Scientist: Which surface does this minibinder cover on its target, the AraC-type arabinose-binding/dimerisation domain-containing protein from Pseudomonadota?

The target sequence is: MNKAAQQLHLPPFSEALPAPIFFRAANLPAHATYPRHRHPWGEFVYAYSGVMEIELGDHHYLAPPQYGIWLPPNVEHMGFNRHEACHCSLYLAPELCTALPARHCALSLSPLVLALLDDLRQAPPGLPQSDEQQRMLQVLVDKLGHASCAGSYLPSSDDPLLGRCCAPSRPTPATRARCRNWPMPPTPANAR

The 64-residue starting binder is: MRRLSDDMFEIEVYLRFPNGGFVEEYNPDKEVRELFGDDYDPDISYEYDPKENELVVTIIARRR

The predicted pose of the binder on its target:
């Protein structure tokens, strides 16, 4: 029997989250897929290991470790991973989402946010959440609200601070992969 | 791009992320389709180096 893609179940929240901030983590087998969906609450997706891939309309994003994607309420999305991954989702009730960007974006994550996410994975809050757990989750959300919002950067002639190098609209192999959100282009000499 | 055999190519794409964490918009399946058409199957793998903040996307394109 061929190894088939595994369709994952979304949490079965019917109309509201079980808490204003809800954390879940999962270890995913290779070729796992969260079906295309939307919900009335916001979602922050973060990869602890592996690479998560997220489709939003015509956009396809890669999220390696140390990166997280913010999804505002009601944004349709699909997630999947080609290889084993470990990730979390942080769900935010609509009233908390006003502190976060109104559109989807990658959020820059500070060392404190990374540490909080790691701590949450090791000791996930249960239901009901304790006062201490609620405070920790609120700090995390506050820090996400102050994170820089980033999209896909094509280093073109638009903005010197946001466009570090020119990137072609479509890179050719090896010769056009440079100038993508980094100060130095990759070269064949940097292959491992 | 490197030819591995008459029917197989290897592509490495280097995506570097400066401190502060950006998500890179990149679709390796679309790239394989645009480079090789529908006659090749992609086998895509990732290797992330946290010291360099670099994601290496390796694509092995094999003719069906």
């Amino acid at each position: 029997m061929n190894k088939a893609a595994q369709q994952l179940h979304l949490p079965p929240f019917s109309e509201a989250l079980p808490a204003p901030i809800f954390f879940r983590a999962a270890n995913l087998p290779a070729h796992a897929t969260y079906p295309r969906h939307r919900h009335p609450w916001g979602e922050f997706v973060y990869a602890y290991s592996g690479v998560m891939e997220i489709e939003l309309g015509d956009h396809h994003y890669l999220a390696p470790p140390q990166y997280g994607i913010w999804l505002p309420p009601n944004v349709e999305h699909m997630g999947f991973n080609r290889h084993e991954a470990c990730h979390c989702s942080l769900y935010l009730a609509p009233e908390l989402c006003t502190a976060l960007p109104a559109r989807h974006c990658a959020l820059s994550l500070s060392p404190l946010v990374l540490a909080l996410l790691d701590d949450l994975r090791q000791a996930p809050p249960g239901l009901p959440q304790s006062d201490e757990q609620q405070r920790m989750l609120q700090v995390l959300v506050d820090k996400l609200g102050h994170a820089s919002c980033a999209g896909s950067y094509l280093p073109s002639s638009d903005d010197p601070l946001l466009g570090r190098c020119c990137a072609p609209s479509r890179p050719t192999p090896a010769t056009r992969a440079r100038c993508r959100n980094w100060p130095m282009p990759p070269t064949p000499a940097n292959a491992r | 791009m490197r030819r591995l055999s008459d029917d197989m190519f290897e592509i490495e794409v280097y995506l570097r992320f400066p401190n502060g964490g950006f998500v890179e918009e990149y679709n390796p399946d679309k790239e394989v389709r645009e480079l090789f058409g529908d006659d090749y199957d992609p086998d895509i793998s990732y290797e992330y180096d946290p010291k360099e903040n670099e994601l290496v996307v390796t694509i092995i394109a094999r003719r069906r």

Colleague: It covers a strand edge and nearby loops. The binder's third strand pairs with target His60 and Leu62, while its fourth reaches target Glu53, Pro64 and Arg82. All the structures and binding effects we discuss are computed rather than measured.

Scientist: If we change binder Asn27 to Asp, do we lose predicted affinity?

Colleague: Yes, it falls. This loop asparagine rests against target His60, and with aspartate the binder has no reliable placement. The added charge may be unwelcome, but no new contacts are available to confirm that.

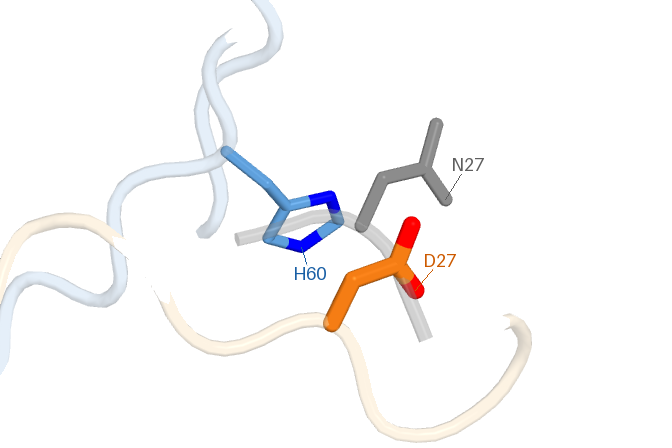
Binder Asn27 to Asp beside target His60, with the old side chain gray, the new one orange and the target blue. In every panel, a dashed line is a polar contact in that particular model; some don't hold up in repeat predictions, and the text doesn't count them.

Scientist: Would the Phe17 to Trp variant bind better or worse than the starting design?

Colleague: Neither; the prediction is about the same. On the second strand, phenylalanine touches target Pro64 and Tyr67. With tryptophan, the binder shifts and the larger ring finds no lasting partner, suggesting those contacts are dispensable here. Phenylalanine stays.

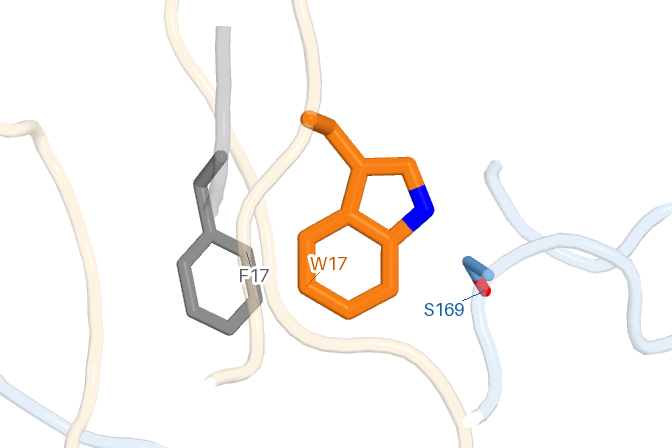
Phe17 to Trp with target Ser169, the old binder overlaid on the new pose.

Scientist: With Tyr26 to Asp, is binding tightened or loosened?

Colleague: Greatly loosened, the prediction suggests. This third-strand tyrosine makes a backbone hydrogen bond with target His60 and covers target Leu62. The variant has no dependable pose, perhaps because aspartate suits strands poorly and cannot cover a hydrophobic neighbour.

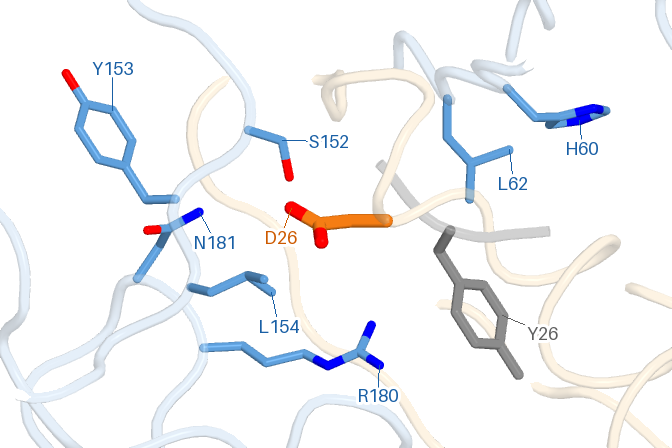
Tyr26 to Asp, overlaid on the earlier pose, with target His60 and Leu62.

Scientist: Does changing binder Tyr46 to Trp cost affinity?

Colleague: Yes, predicted affinity drops. From the fourth strand, tyrosine lies against target Val51, Glu53, Leu62 and Arg82, hydrogen bonding to the charged pair. Tryptophan is bulkier and lacks the hydroxyl, which may explain why the binder's placement becomes uncertain.

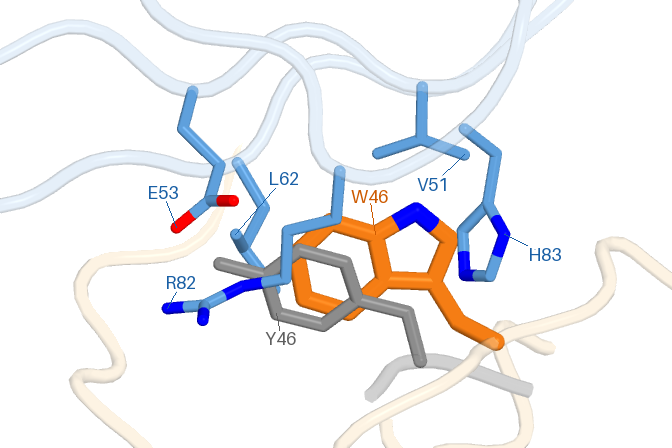
Tyr46 to Trp among target Val51, Glu53, Leu62 and Arg82.

Scientist: Would Val23 to Leu bind better or worse than the start?

Colleague: Far better, as modelled. In this binder loop, valine reaches only target Ala106. With leucine the pose adjusts, and the side chain also meets target Tyr61, Ile69 and Cys105. Its extra length seems to fill a hydrophobic pocket. This becomes the current lead.

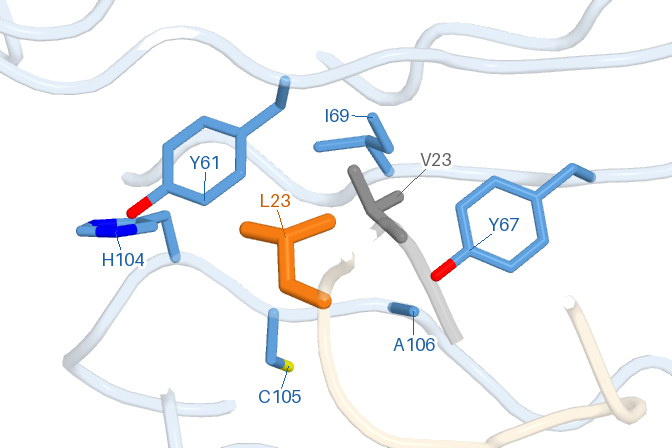
Val23 to Leu with target Tyr61, Ile69, Cys105 and Ala106, the old binder overlaid on the new pose.

Scientist: On that lead, does Tyr14 to Glu tighten or loosen binding?

Colleague: It loosens predicted binding sharply. The tyrosine only grazes target Arg178, yet the glutamate variant cannot be placed reliably. So faint a contact doesn't explain the loss; the ring may help support the binder's second strand.

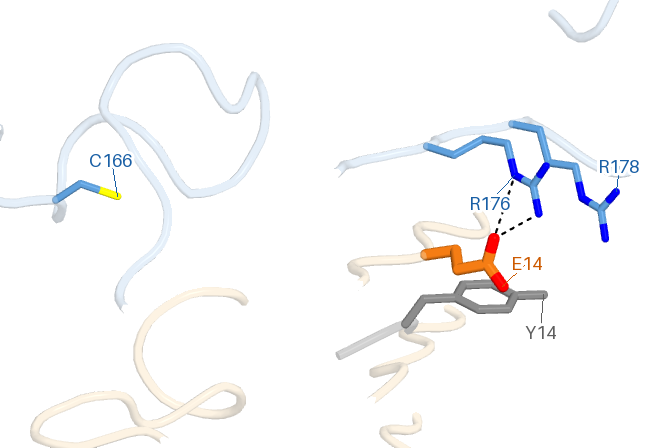
Tyr14 to Glu with target Cys166, Arg176 and Arg178.

Scientist: If the next step is Glu34 to Ile, do we lose affinity?

Colleague: Yes, a large loss is predicted. The pose moves, but neither residue at this site in the binder's first helix keeps contact with the target, so the interface offers no direct explanation.

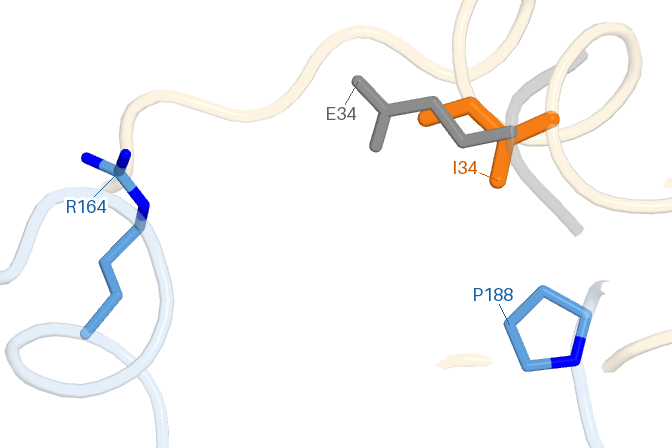
Glu34 to Ile with target Arg164 and Pro188.

Scientist: Would Glu24 to Ile bind better or worse than the current lead?

Colleague: Better, by the prediction. In the lead, this third-strand glutamate only brushes target Tyr61 and Leu62. In a shifted pose, isoleucine pairs its backbone with target Leu62 and nestles against Leu62, Pro64 and Tyr67. A nonpolar, strand-favoring residue plausibly suits that patch better than a charge. Although binder Phe9 loses touch with target Pro186, Ile24 is carried forward with Leu23.

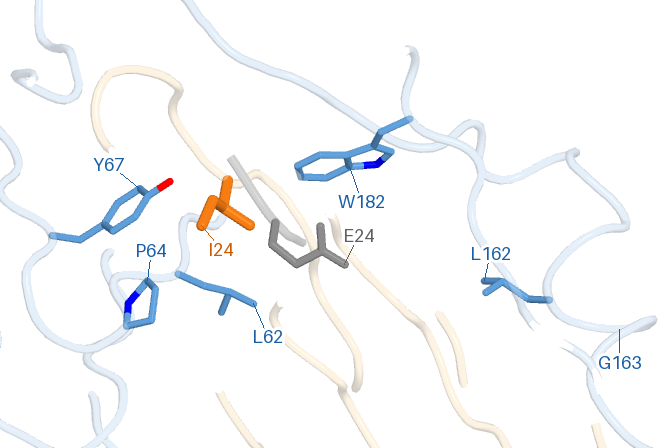
Glu24 to Ile with target Leu62, Pro64 and Tyr67.

Scientist: With binder Phe22 to Tyr, is binding tightened or loosened?

Colleague: Seemingly neither, as computed. The binder moves, but either ring in this loop leans on target Ala150. The hydroxyl appears to add nothing useful, and the lead keeps phenylalanine.

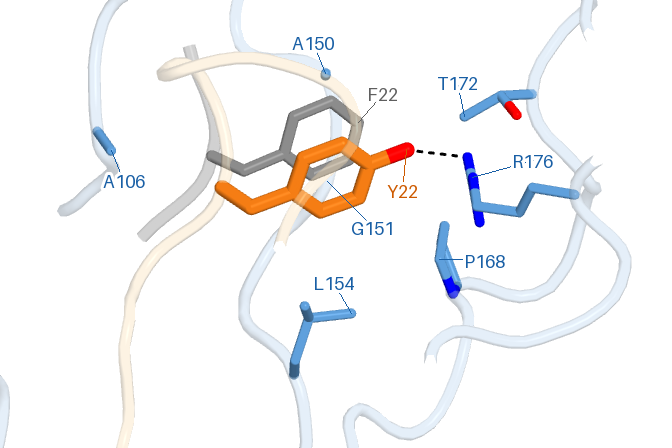
Phe22 to Tyr with target Ala106, Ala150 and Gly151.

Scientist: Do we give up affinity by changing Tyr26 to His?

Colleague: Yes, predicted affinity falls steeply. Tyrosine's pairing with target His60 and packing against Leu62 give way to an uncertain pose. Histidine is aromatic but smaller and more polar. Together with aspartate, it suggests this site needs a broad hydrophobic face.

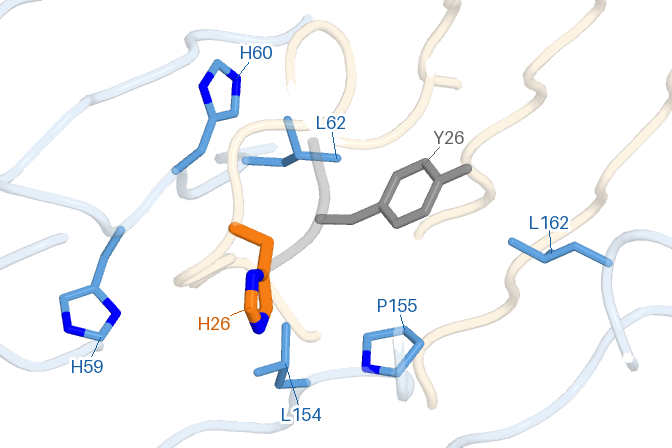
Tyr26 to His, overlaid on the earlier pose, with target His59, His60 and Leu62.

Scientist: Would the Tyr48 to Ile variant bind the target better or worse than the current lead?

Colleague: Worse than the lead, in the prediction. Both side chains reach target Pro64 and Pro65 from the binder's fourth strand, though the pose changes. Aromatic rings often stack well on proline, so isoleucine may fit the same partners less well.

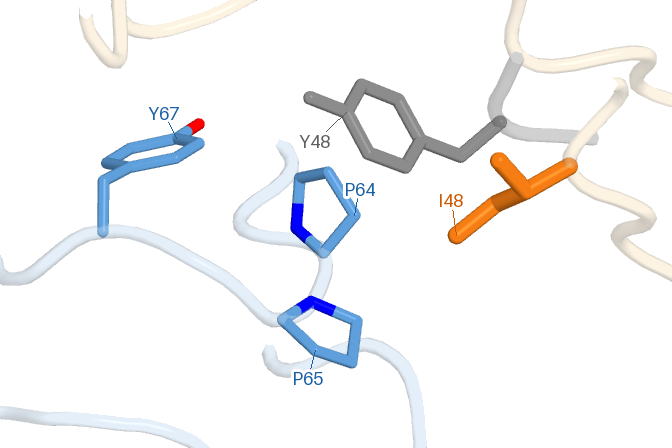
Tyr48 to Ile with target Pro64, Pro65 and Tyr67.

Scientist: Does binder Asn27 to Asp tighten or loosen binding now that Leu23 and Ile24 are present?

Colleague: Neither, as modelled. Aspartate keeps asparagine's contact with target His60 in a shifted pose, but sits near the like charge of target Glu55. The improved interface may tolerate what the starting one cannot. Asparagine stays.

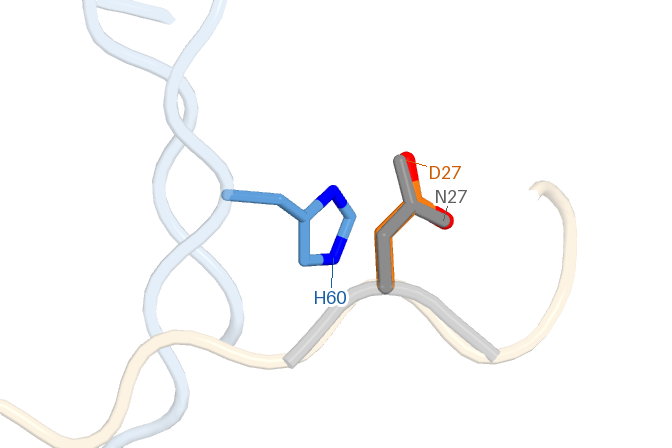
Asn27 to Asp with target His60, the old binder overlaid on the new pose.

Scientist: If we change Ile44 to Val, do we lose affinity?

Colleague: No, we are predicted to gain it. Both fourth-strand residues lie against target Arg82 and make a backbone hydrogen bond to target His83, so the contacts don't explain the gain. Valine is shorter by a carbon and might let the binder settle more comfortably as it shifts. Val44 joins the current lead.

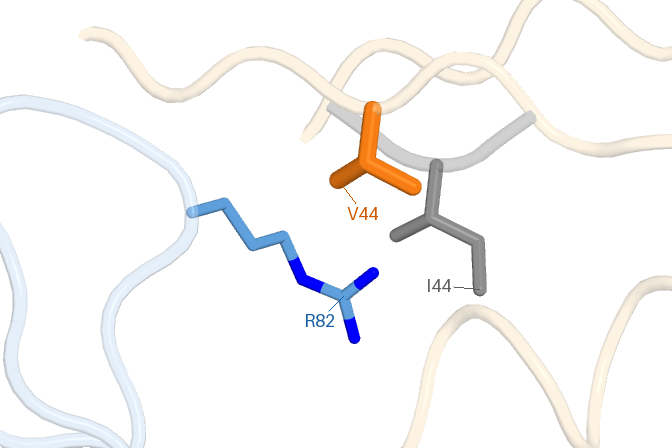
Ile44 to Val beside target Arg82.

Scientist: Would binder Phe22 to Tyr do better or worse than this lead?

Colleague: Neither; expected binding is about the same. Both rings touch target Ala150 and Tyr153. The pose moves and a backbone hydrogen bond to target Tyr67 drops away, without evident cost. Again, phenylalanine is retained.

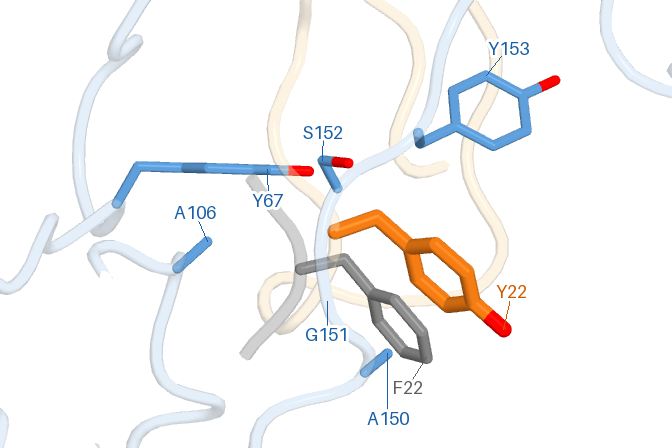
Phe22 to Tyr with target Tyr67, Ala150 and Tyr153.

Scientist: And with binder Asn27 to Asp alongside Val44, is binding tighter or looser?

Colleague: Apparently neither, in the prediction. The binder shifts, contact with target His60 persists, and aspartate again lies near negatively charged target Glu55. The charge brings no advantage, so it is not adopted.

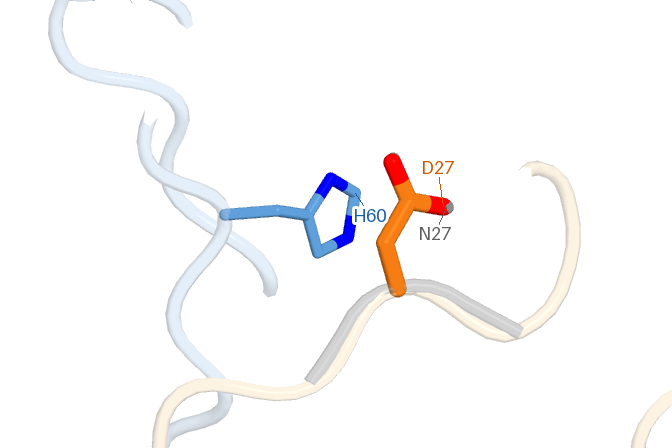
Asn27 to Asp beside target His60.

Scientist: Does a step from Phe9 to Ile cost affinity?

Colleague: No, predicted affinity is kept. The pose changes, but neither residue at this second-strand site holds a steady contact with the target, which may account for the tolerance. The lead is unchanged.

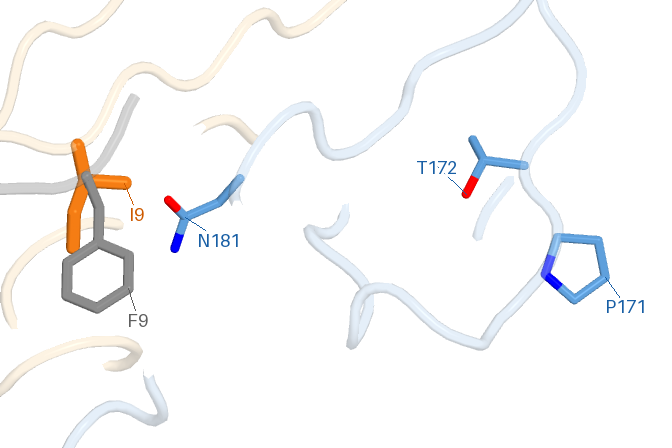
Phe9 to Ile with target Pro171, Thr172 and Asn181.

Scientist: Would Leu23 to Ala bind better or worse than the current lead?

Colleague: Far worse, as computed. Leucine here contacts target Tyr61, Ile69, Cys105, Ala106 and Ser152, and its backbone pairs with target Gly151 and Tyr153. Alanine touches only target Ala63 and Ile69.

As the pose shifts, binder Asn19 and Gly21 lose backbone hydrogen bonds to target Tyr67 and Ala150, respectively, and binder Phe22 leaves target Tyr153. Leucine seems to anchor the whole loop.

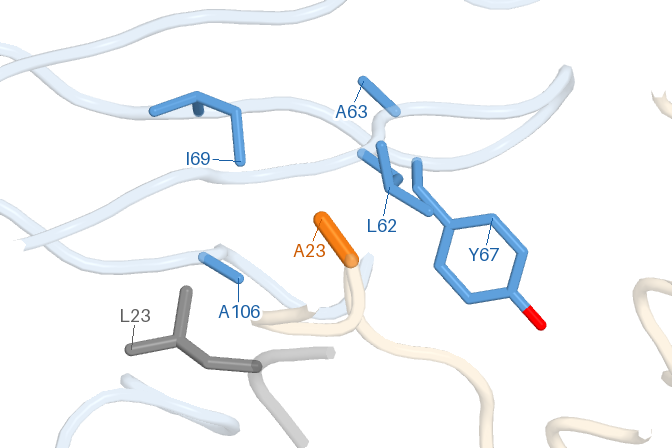
Leu23 to Ala with target Ala63, Ile69 and Ala106, the old binder overlaid on the new pose.

Scientist: With Leu23 to Val, is binding tightened or loosened?

Colleague: Much loosened, by the prediction. Valine meets target Tyr61, Ala63, Gly68 and Ala106 and keeps backbone pairing with Tyr153, but misses Ile69 and Cys105. The neighbouring loop residues lose the same contacts as with alanine.

The shifted binder gains contacts from its Phe17, Ile24 and Tyr48 to target Pro64, Tyr153 and Tyr67, respectively. These apparently cannot make up for leucine's reach, so leucine stays.

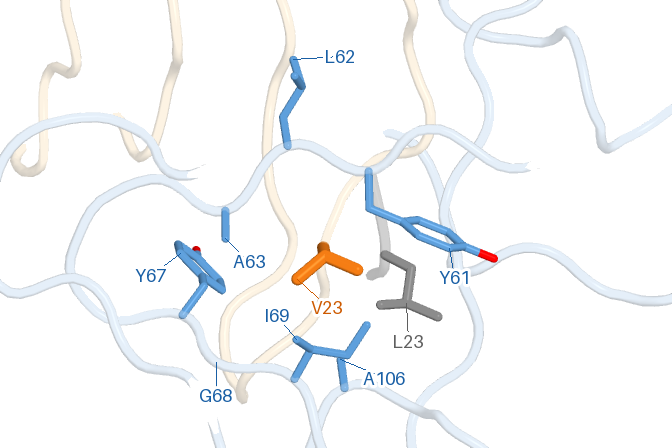
Leu23 to Val with target Tyr61, Ala63, Gly68, Ile69 and Ala106.

Scientist: Which design comes out best overall?

Colleague: The one combining Val23 to Leu, Glu24 to Ile and Ile44 to Val. It is predicted to bind far better than the start, with a confidently modelled interface.

Its sequence is: MRRLSDDMFEIEVYLRFPNGGFLIEYNPDKEVRELFGDDYDPDVSYEYDPKENELVVTIIARRR

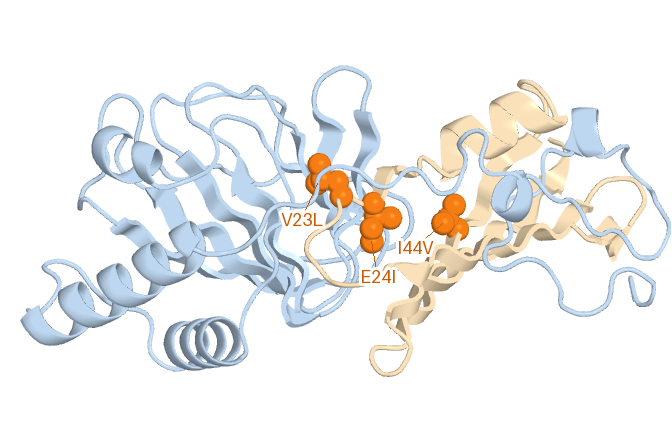
The final complex, with the target pale blue, the binder pale orange and side chains that differ from the start as orange spheres.

Scientist: So what does this target want from a binder?

Colleague: The predictions favor backbone pairing along target His60 and Leu62, supported by well-fitted hydrophobic side chains. Binder Leu23 reaches the pocket around target Tyr61, Ile69 and Cys105, while its loop pairs with target Ala150, Gly151 and Tyr153. Beside it, nonpolar Ile24 covers target Leu62, Pro64 and Tyr67.

They also favor tyrosine at binder position 26 over target Leu62, at 46 for hydrogen bonds to target Glu53 and Arg82, and at 48 against the target's prolines. At binder position 44, valine is preferred to isoleucine.

They argue against shortening binder Leu23, putting smaller polar residues at 26, enlarging 46 to tryptophan or trading the ring at 48 for isoleucine. A negative charge at 27 is neutral at best. Binder Tyr14 and Glu34 are worth keeping too, since replacing a residue can be costly in these predictions even when it has little or no contact with the target.